User: How can a small helical protein grip a surface of strands and loops, where nonpolar side chains lie among polar backbone groups? The target is the ChsH2 C-terminal OB-fold domain-containing protein from Streptomyces, possibly just one domain of it.

Target sequence: MGPRGTVTTYCIVNIKAKNLDIEVPYVYAHIALDGADLALHGRIGGIPYDQVRMGLRVEPVWTDGGRHPDHYRPTGEPDADYETYKELL

Starting 93-residue minibinder: GLSKLEIAYTPLSAEELRENRAALEEIAREDSEAALHATNKIVEALILEGREAEARRMNRDLLRRARERRDPRFFAQFLGRAGFIKYFFARPQ

Computed backbone of the complex, before any changes:
Amino acid sequence: MGPRGTVTTYCIVNIKAKNLDIEVPYVYAHIALDGADLALHGRIGGIPYDQVRMGLRVEPVWTDGGRHPDHYRPTGEPDADYETYKELL
Amino acid sequence: GLSKLEIAYTPLSAEELRENRAALEEIAREDSEAALHATNKIVEALILEGREAEARRMNRDLLRRARERRDPRFFAQFLGRAGFIKYFFARPQ
């Protein structure tokens, strides 16, 4: 299990790239990872796209053989306080 | 056809973006929340068309407008789009 994180910024993506077989719409998000001065981008799944928001607490979902999470999904935690991530906006 | 509300406020497929481009541009000229949503969709269309510089410029205008409204929901989404533009155009086409 990789570190949990907090969604800071995100967008709903409705375009399909020729070399990317992901169902649209999907959410592309900036995720601030717990415990490190580190952030990355990833897809948000396991939640309706219109419910993704700043402060959403997420955890990685892995597939076989992947070096990177397949996507991130909600943890069920309360949303992070705005004060904890506002400087990353 | 799609109503103004549907065009501005719901996700549009690539085909719907093309079909409704003129309507999106008309809505985008308004001084309204709907105009921000329509402009955001026009940015998506520009990305599909490979027009990176125009997409970046229009998205920067959206960011400016979002700050003026002081609504973090818009700001977060338009910042997210800025990251997506960089990601999309860094990929092999």
């Amino acid at each position: 299990m990789g570190p949990r994180g907090t969604v800071t910024t995100y967008c709903i993506v409705n375009i399909k790239a020729k070399n990317l077989d992901i169902e649209v719409p999907y959410v592309y998000a900036h995720i601030a990872l717990d415990g490190a001065d580190l952030a990355l981008h990833g897809r948000i799944g396991g939640i309706p796209y219109d419910q993704v928001r700043m402060g959403l607490r997420v955890e990685p979902v892995w597939t076989d053989g992947g070096r990177h999470p397949d996507h991130y999904r909600p943890t069920g935690e309360p949303d992070a306080d705005y004060e904890t991530y506002k400087e990353l906006l | 056809g799609l109503s103004k509300l549907e065009i501005a406020y719901t996700p549009l497929s690539a085909e719907e973006l093309r079909e409704n481009r003129a309507a999106l541009e008309e809505i985008a000229r308004e001084d309204s929340e709907a105009a921000l949503h329509a402009t955001n969709k026009i940015v998506e269309a520009l990305i599909l068309e490979g027009r990176e510089a125009e997409a970046r410029r229009m998205n920067r205008d959206l960011l400016r407008r979002a700050r003026e409204r002081r609504d973090p929901r818009f700001f977060a989404q338009f910042l997210g789009r800025a990251g997506f533009i960089k990601y999309f155009f860094a990929r092999p086409q």

Advisor: It has to fit those side chains while finding hydrogen-bond partners for the polar groups it covers. All structures and outcomes here are computed predictions, not measurements.

The binder's helix 5 runs along the target's strand T8 to V13 and reaches Y28 and M54. From helix 3, binder E44, I47 and L48 gather around the target loop carrying N14 and I15. Each step mutates the template, meaning the best design so far.

User: What happens with Q77S and Y87K?

Advisor: The pair comes out far behind in the prediction. In helix 5, Q77 rests against target Y10 and Y87 against target Y28, whereas the variant has no reliable placement. Shortening one side chain and replacing the other's ring with a charged chain may weaken both aromatic contacts, but their effects cannot be separated.

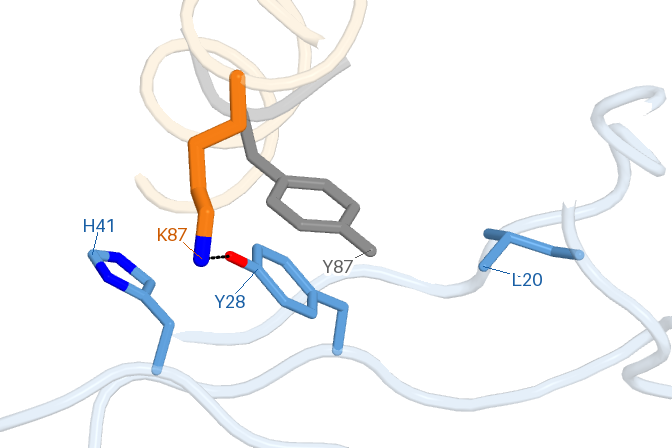
Y87K near target L20, Y28 and H41, with the old side chain gray, the new one orange and target residues blue. Dashes in these pictures mark polar contacts in a single prediction; a bond that most other predictions lack is treated as absent in the text.

User: How about L12Y with G83T?

Advisor: Computed binding goes down. Binder loop residue 12 goes from grazing target N14 to hydrogen bonding with it through its own backbone. In helix 5, G83 only skims target Y28, while threonine reaches target H41. Binder P11 gains target N14 and P25, but E44 loses its packing against N14. Added contacts evidently need not help, and the starting design remains the template.

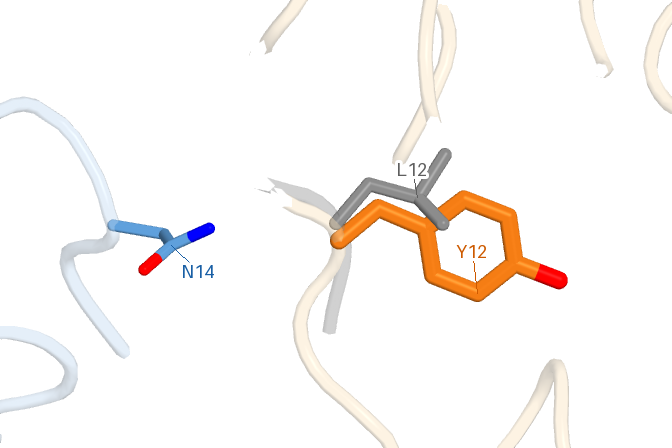
L12Y beside target N14.

User: And L12Q with A14L?

Advisor: This is a much poorer predicted binder. The binder's L12 and A14, the latter in helix 2, only brush target N14, and the variant cannot be placed with confidence. Such faint contacts do not explain the loss.

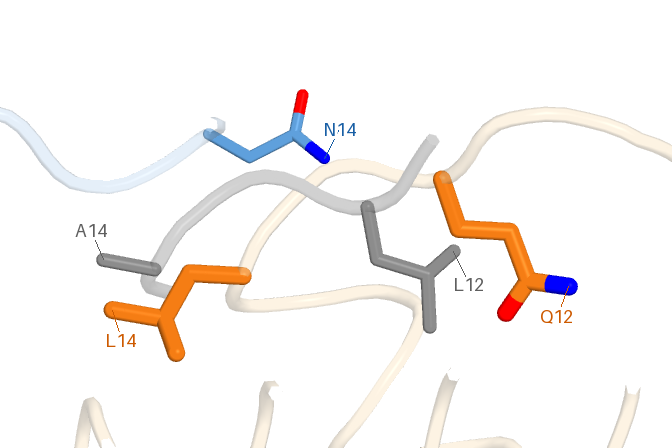
L12Q and A14L near target N14.

User: What does I47V do?

Advisor: The prediction is essentially unchanged. Valine, one carbon shorter, still meets target I15 from helix 3, though binder F88 loses touch with that residue. The smaller nonpolar group seems sufficient, but the template keeps isoleucine.

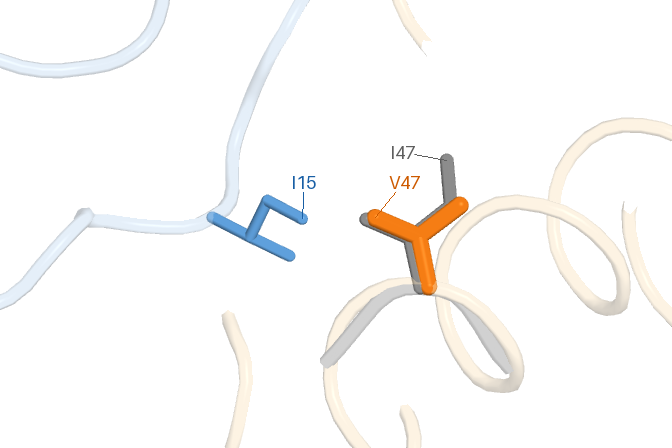
I47V beside target I15.

User: What about G80L?

Advisor: The modelled interaction gets far weaker. G80 lies on helix 5, lightly touching target T9, Y10, C11 and Y28, and with leucine no dependable pose emerges. Glycine probably lets the helix approach the strand closely, leaving no room for a bulky side chain.

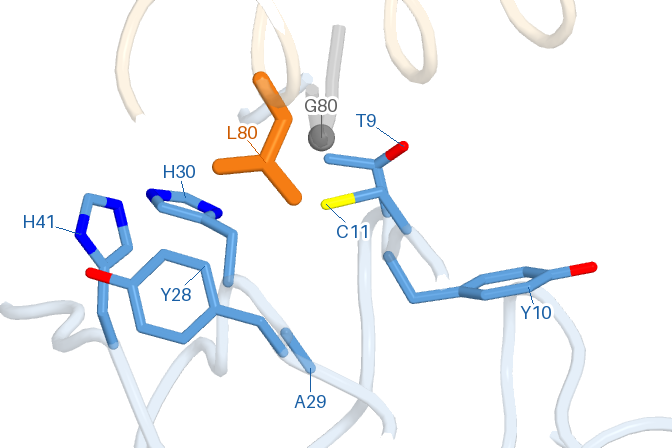
G80L among target T9, Y10, C11, Y28, A29, H30 and H41.

User: How do I47L and R81F fare together?

Advisor: They come out behind in the prediction. Leucine keeps the contact with target I15. In helix 5, phenylalanine lies against target C11 as arginine does, but cannot supply arginine's hydrogen bond to the target's I12 backbone. Binder E44 also loses its bond and packing at target N14, while P11 gains contact there. The missing bonds are a plausible cost, though neither mutation is isolated.

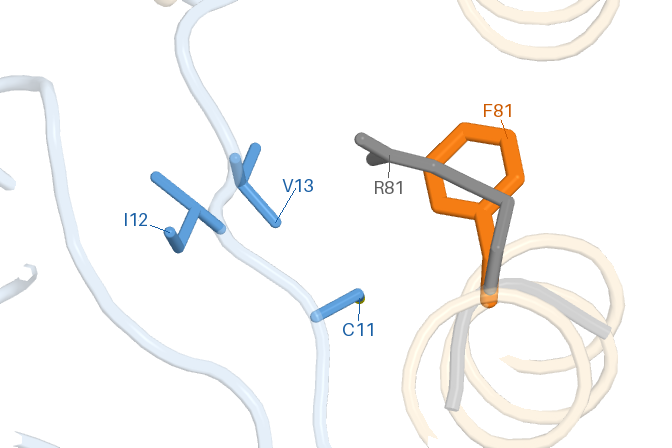
R81F with target C11, I12 and V13.

User: What follows from R73E?

Advisor: Computed binding goes up, and this becomes the template. Arginine at this helix 5 position has no lasting target contact. Glutamate hydrogen bonds to target Y10 and the M54 backbone, and lies against Y10, R53 and M54. Binder Q77 adds a bond to Y10 and P11 gains target N14 and P25, although F88 loses target I15. A carboxylate likely suits this patch because it accepts hydrogen bonds and replaces a positive charge near target R53.

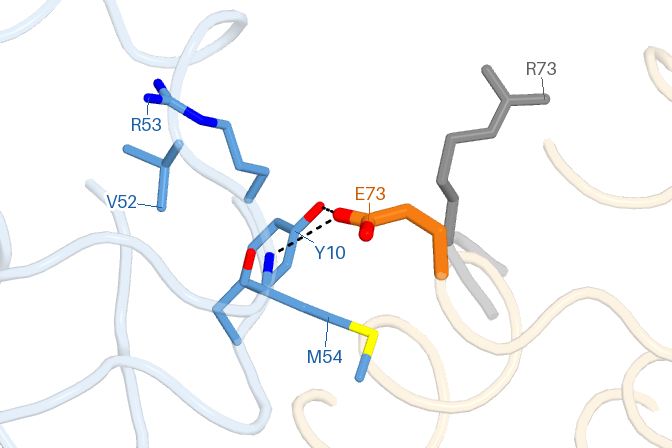
R73E with target Y10, V52, R53 and M54.

User: Does R91K matter?

Advisor: It leaves computed binding about level. In the binder's tail, arginine only skims the target loop from A17 to L20, and lysine makes no persistent contact. Little seems to be at stake, and R91 stays.

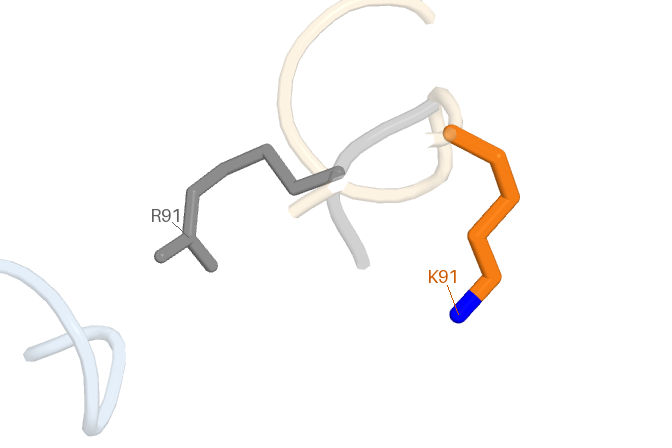
R91K with the old binder laid onto the new pose and no target residue close enough to draw.

User: What about E44A with Y87P?

Advisor: The variant falls far behind in the prediction. In the template, E44 packs against target N14 and I15 and hydrogen bonds to both backbones, while Y87 contacts target Y28. The variant has no trustworthy pose. Alanine cannot make those side-chain bonds, and proline removes a ring and may distort helix 5, so either could be responsible.

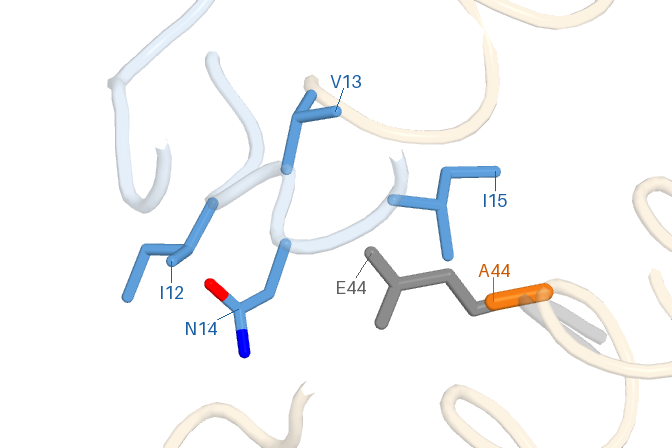
E44A near target I12, V13, N14 and I15, with the variant laid onto the earlier design's pose.

User: And E73D with F88Y?

Advisor: The modelled interaction gets weaker. Aspartate retains glutamate's contacts with target Y10, R53 and M54, and tyrosine in helix 5 meets target A17 just as phenylalanine does. Binder A76 even gains target T9, and R91 bonds to the target's N19 backbone. The contacts leave the decline unexplained, and the template stands.

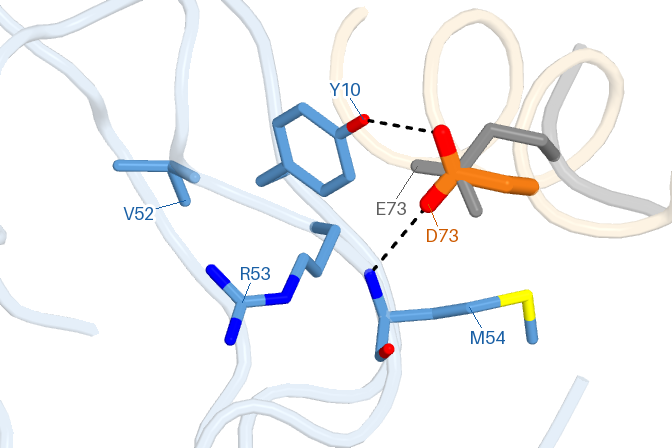
E73D with target Y10, V52, R53 and M54.

User: What happens with E73R and L79P?

Advisor: Computed binding drops sharply. No convincing pose remains to replace the E73 network around target Y10 and M54, or the packing of L79 against target T9 and L89. The starting design docks with R73 and differs from this variant only at 79, which points to proline for the lost pose. It probably disrupts helix 5.

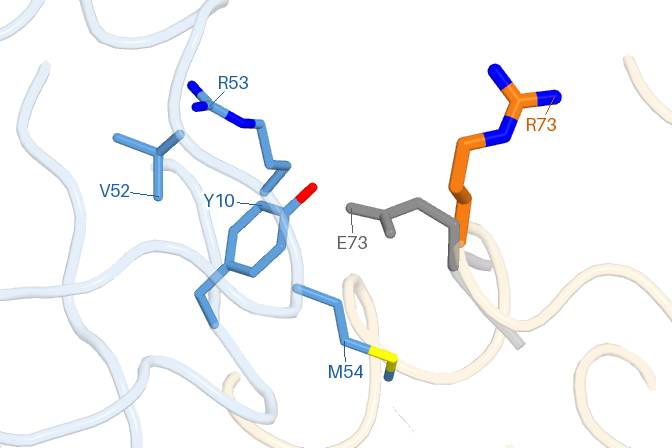
E73R near target Y10, V52, R53 and M54.

User: How about S13T with A76S?

Advisor: This is a better predicted binder, and both mutations enter the template. Binder loop residue 13 goes from brushing target N14 to having no regular contact. In helix 5, residue 76 keeps target M54 but trades a backbone-to-backbone hydrogen bond with target Y10 for a bond to the T8 backbone. Binder F88 regains target I15, while E44 loses its bond to that residue's backbone. A small hydroxyl is reasonable beside a strand, but neither mutation can take the credit alone.

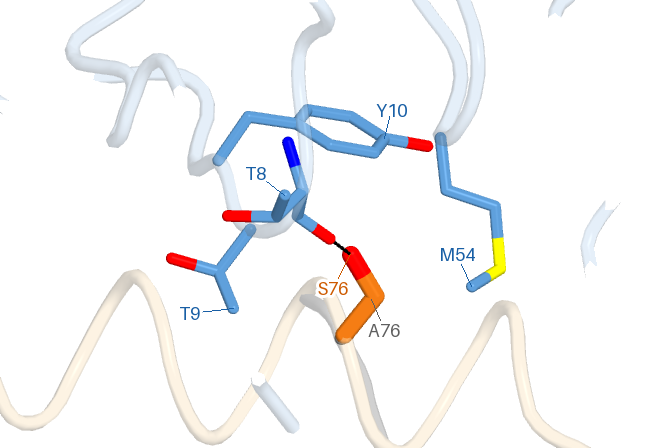
A76S with target T8, T9, Y10 and M54.

User: What do L12M and E44Q do?

Advisor: They make the modelled interaction much weaker. Binder L12 barely reaches target N14, while E44 bonds to the N14 backbone and packs against N14 and I15. The variant's placement is uncertain. Glutamine is similar in size but neutral, so the charge may matter, although L12M could also contribute.

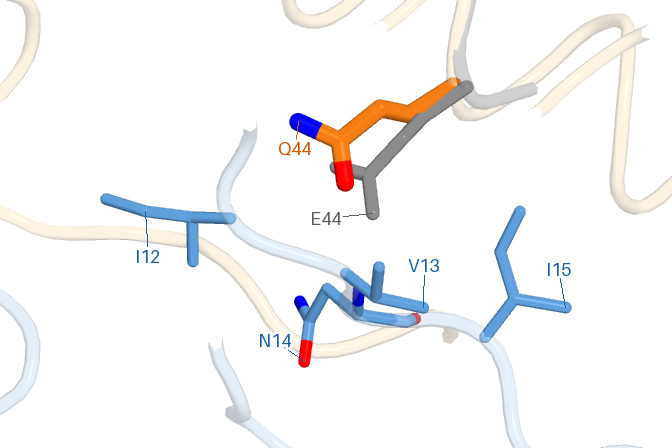
E44Q near target I12, V13, N14 and I15.

User: And L17R with L48S?

Advisor: That design comes out well behind in the prediction, with no credible docking. Binder L17, in helix 2, has no stable target contact, while L48 rests on target I15. Serine would put a polar group beside that nonpolar side chain, and arginine might disturb the binder's own fold. Both explanations are tentative.

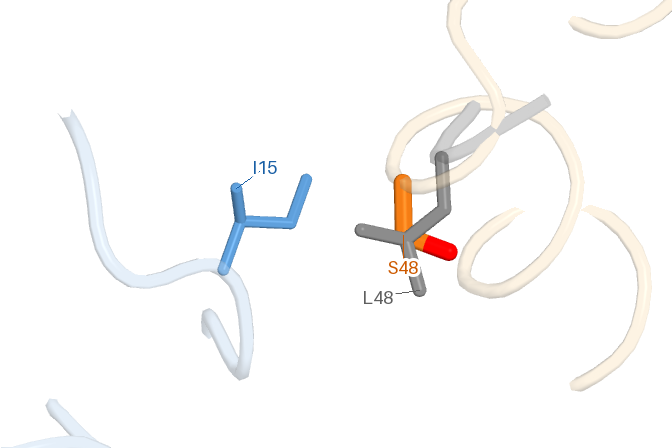
L48S near target I15.

User: What about L48A with G83A?

Advisor: The modelled interaction gets stronger, and the template takes both. Alanine at 48 still touches target I15, so that contact does not require leucine. Residue 83 goes from skimming target Y28 to packing against H41. Binder F84 picks up target I15, and R91 picks up target L20. Alanine may fill a small gap at 83 and steady helix 5, though the gain belongs to the pair. Threonine also reaches H41 in a poorer predicted binder, so that contact alone guarantees nothing.

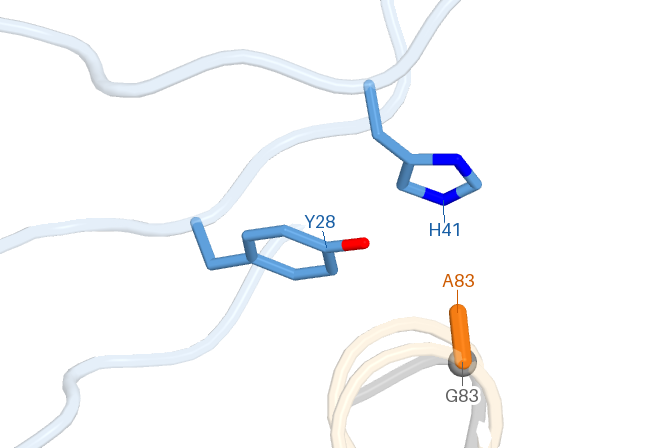
G83A with target Y28 and H41.

User: How do F75L and S76A compare?

Advisor: The prediction barely moves, and the template stays. At 75 in helix 5, both phenylalanine and leucine only graze target L89. Alanine at 76 keeps target M54 and swaps the T8 bond for the backbone bond with target Y10. Binder E73 loses packing against target Y10 and R53, and F84 loses target I15, without an evident penalty.

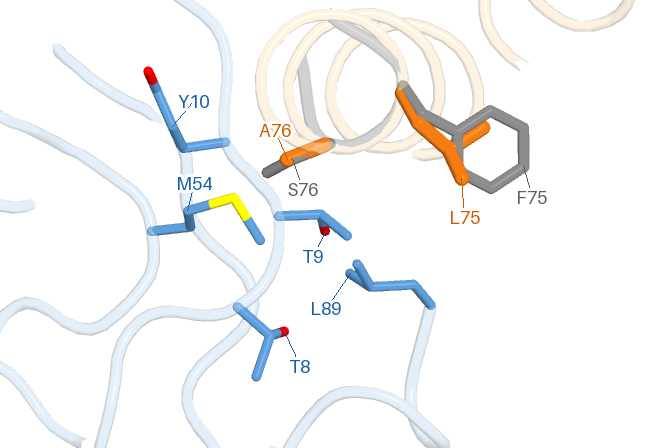
S76A and F75L with target T8, T9, Y10, M54 and L89.

User: And S76A alone?

Advisor: Computed binding again holds steady. Alanine gives up the bond to target T8, keeps M54, touches T9 and bonds to Y10 through the backbone. Serine stays, but its hydroxyl appears dispensable here, which cautions against crediting it for the earlier gain. Comparing these two steps also suggests that F75L makes little difference.

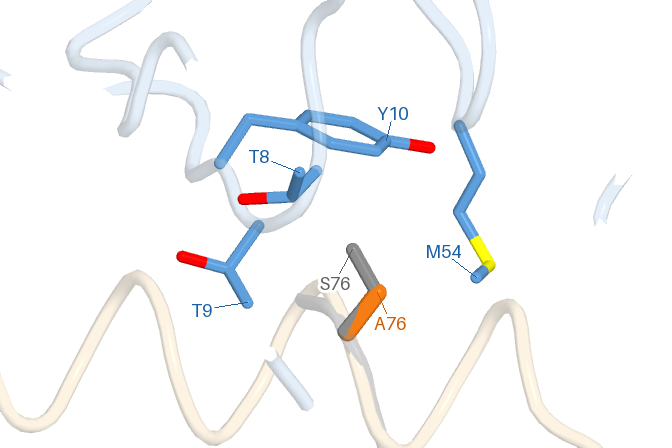
S76A with target T8, T9, Y10 and M54.

User: What does R91Q change?

Advisor: It comes out about even in the prediction. Arginine's packing against target L20 gives way to a glutamine hydrogen bond with target N19, while binder Y87 picks up L20. The exchanges may offset each other, and the template keeps arginine.

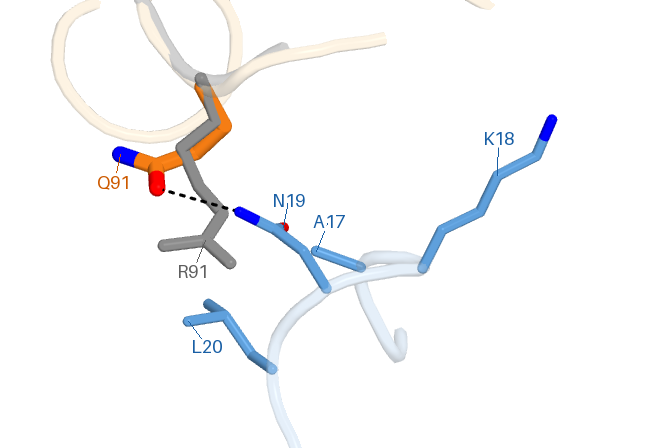
R91Q with target A17, K18, N19 and L20.

User: What about L79Y?

Advisor: It gives a far poorer predicted binder. Leucine contacts both target T9 and L89, whereas tyrosine keeps only T9. The larger, rigid ring with its polar tip probably fits this spot less well, so L79 stays.

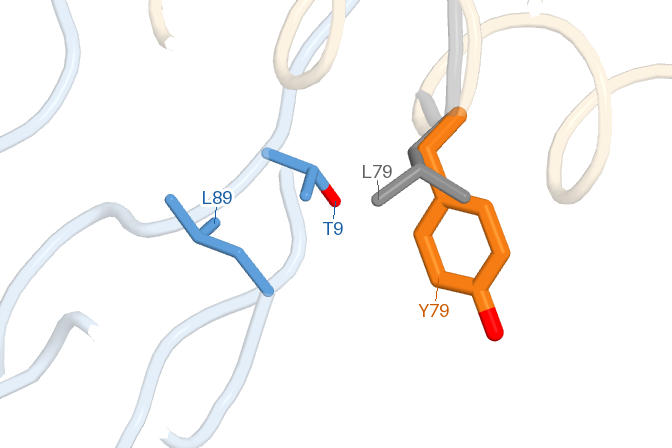
L79Y with target T9 and L89.

User: Which design is best overall?

Advisor: The one carrying S13T, L48A, R73E, A76S and G83A. It comes out far ahead of the start in the prediction, with a confidently modelled interface.

Final sequence: GLSKLEIAYTPLTAEELRENRAALEEIAREDSEAALHATNKIVEALIAEGREAEARRMNRDLLRRARERRDPEFFSQFLGRAAFIKYFFARPQ

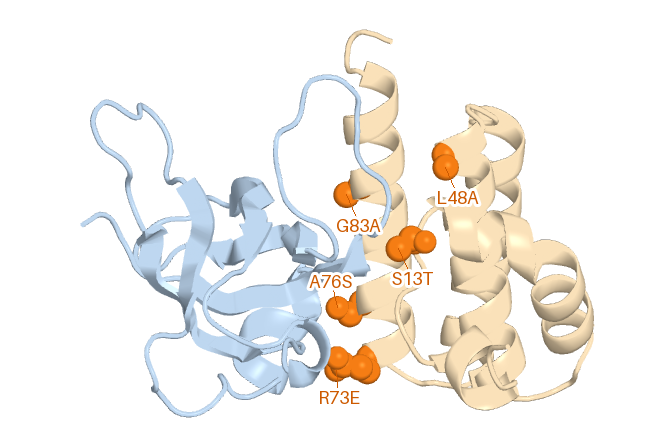
The final complex, with the target pale blue, the binder pale orange and side chains that differ from the start as orange spheres.

User: So what does this target want from a binder?

Advisor: The predictions favor a helix lying close along the target's T8 to V13 strand. The clearest evidence supports binder glutamate at 73 beside target Y10, R53 and M54, glycine at 80, and leucine at 79 against target T9 and L89. Serine and alanine both serve at 76, and alanines at 48 and 83 are favored as a pair.

Around target I15, the best model places nonpolar binder residues 47, 48, 84 and 88. Binder E44 and R81 hydrogen bond to the target backbone at N14 and I12, Q77 engages target Y10, and F84 and Y87 meet target Y28. These are sensible to keep, although E44, Q77, R81 and Y87 are only changed in pairs and F84 is never varied. Positions 75 and 91 tolerate the substitutions tried.

The predictions argue against bulk at 80, tyrosine at 79, proline within helix 5 and, less certainly, removing the carboxylate at 44.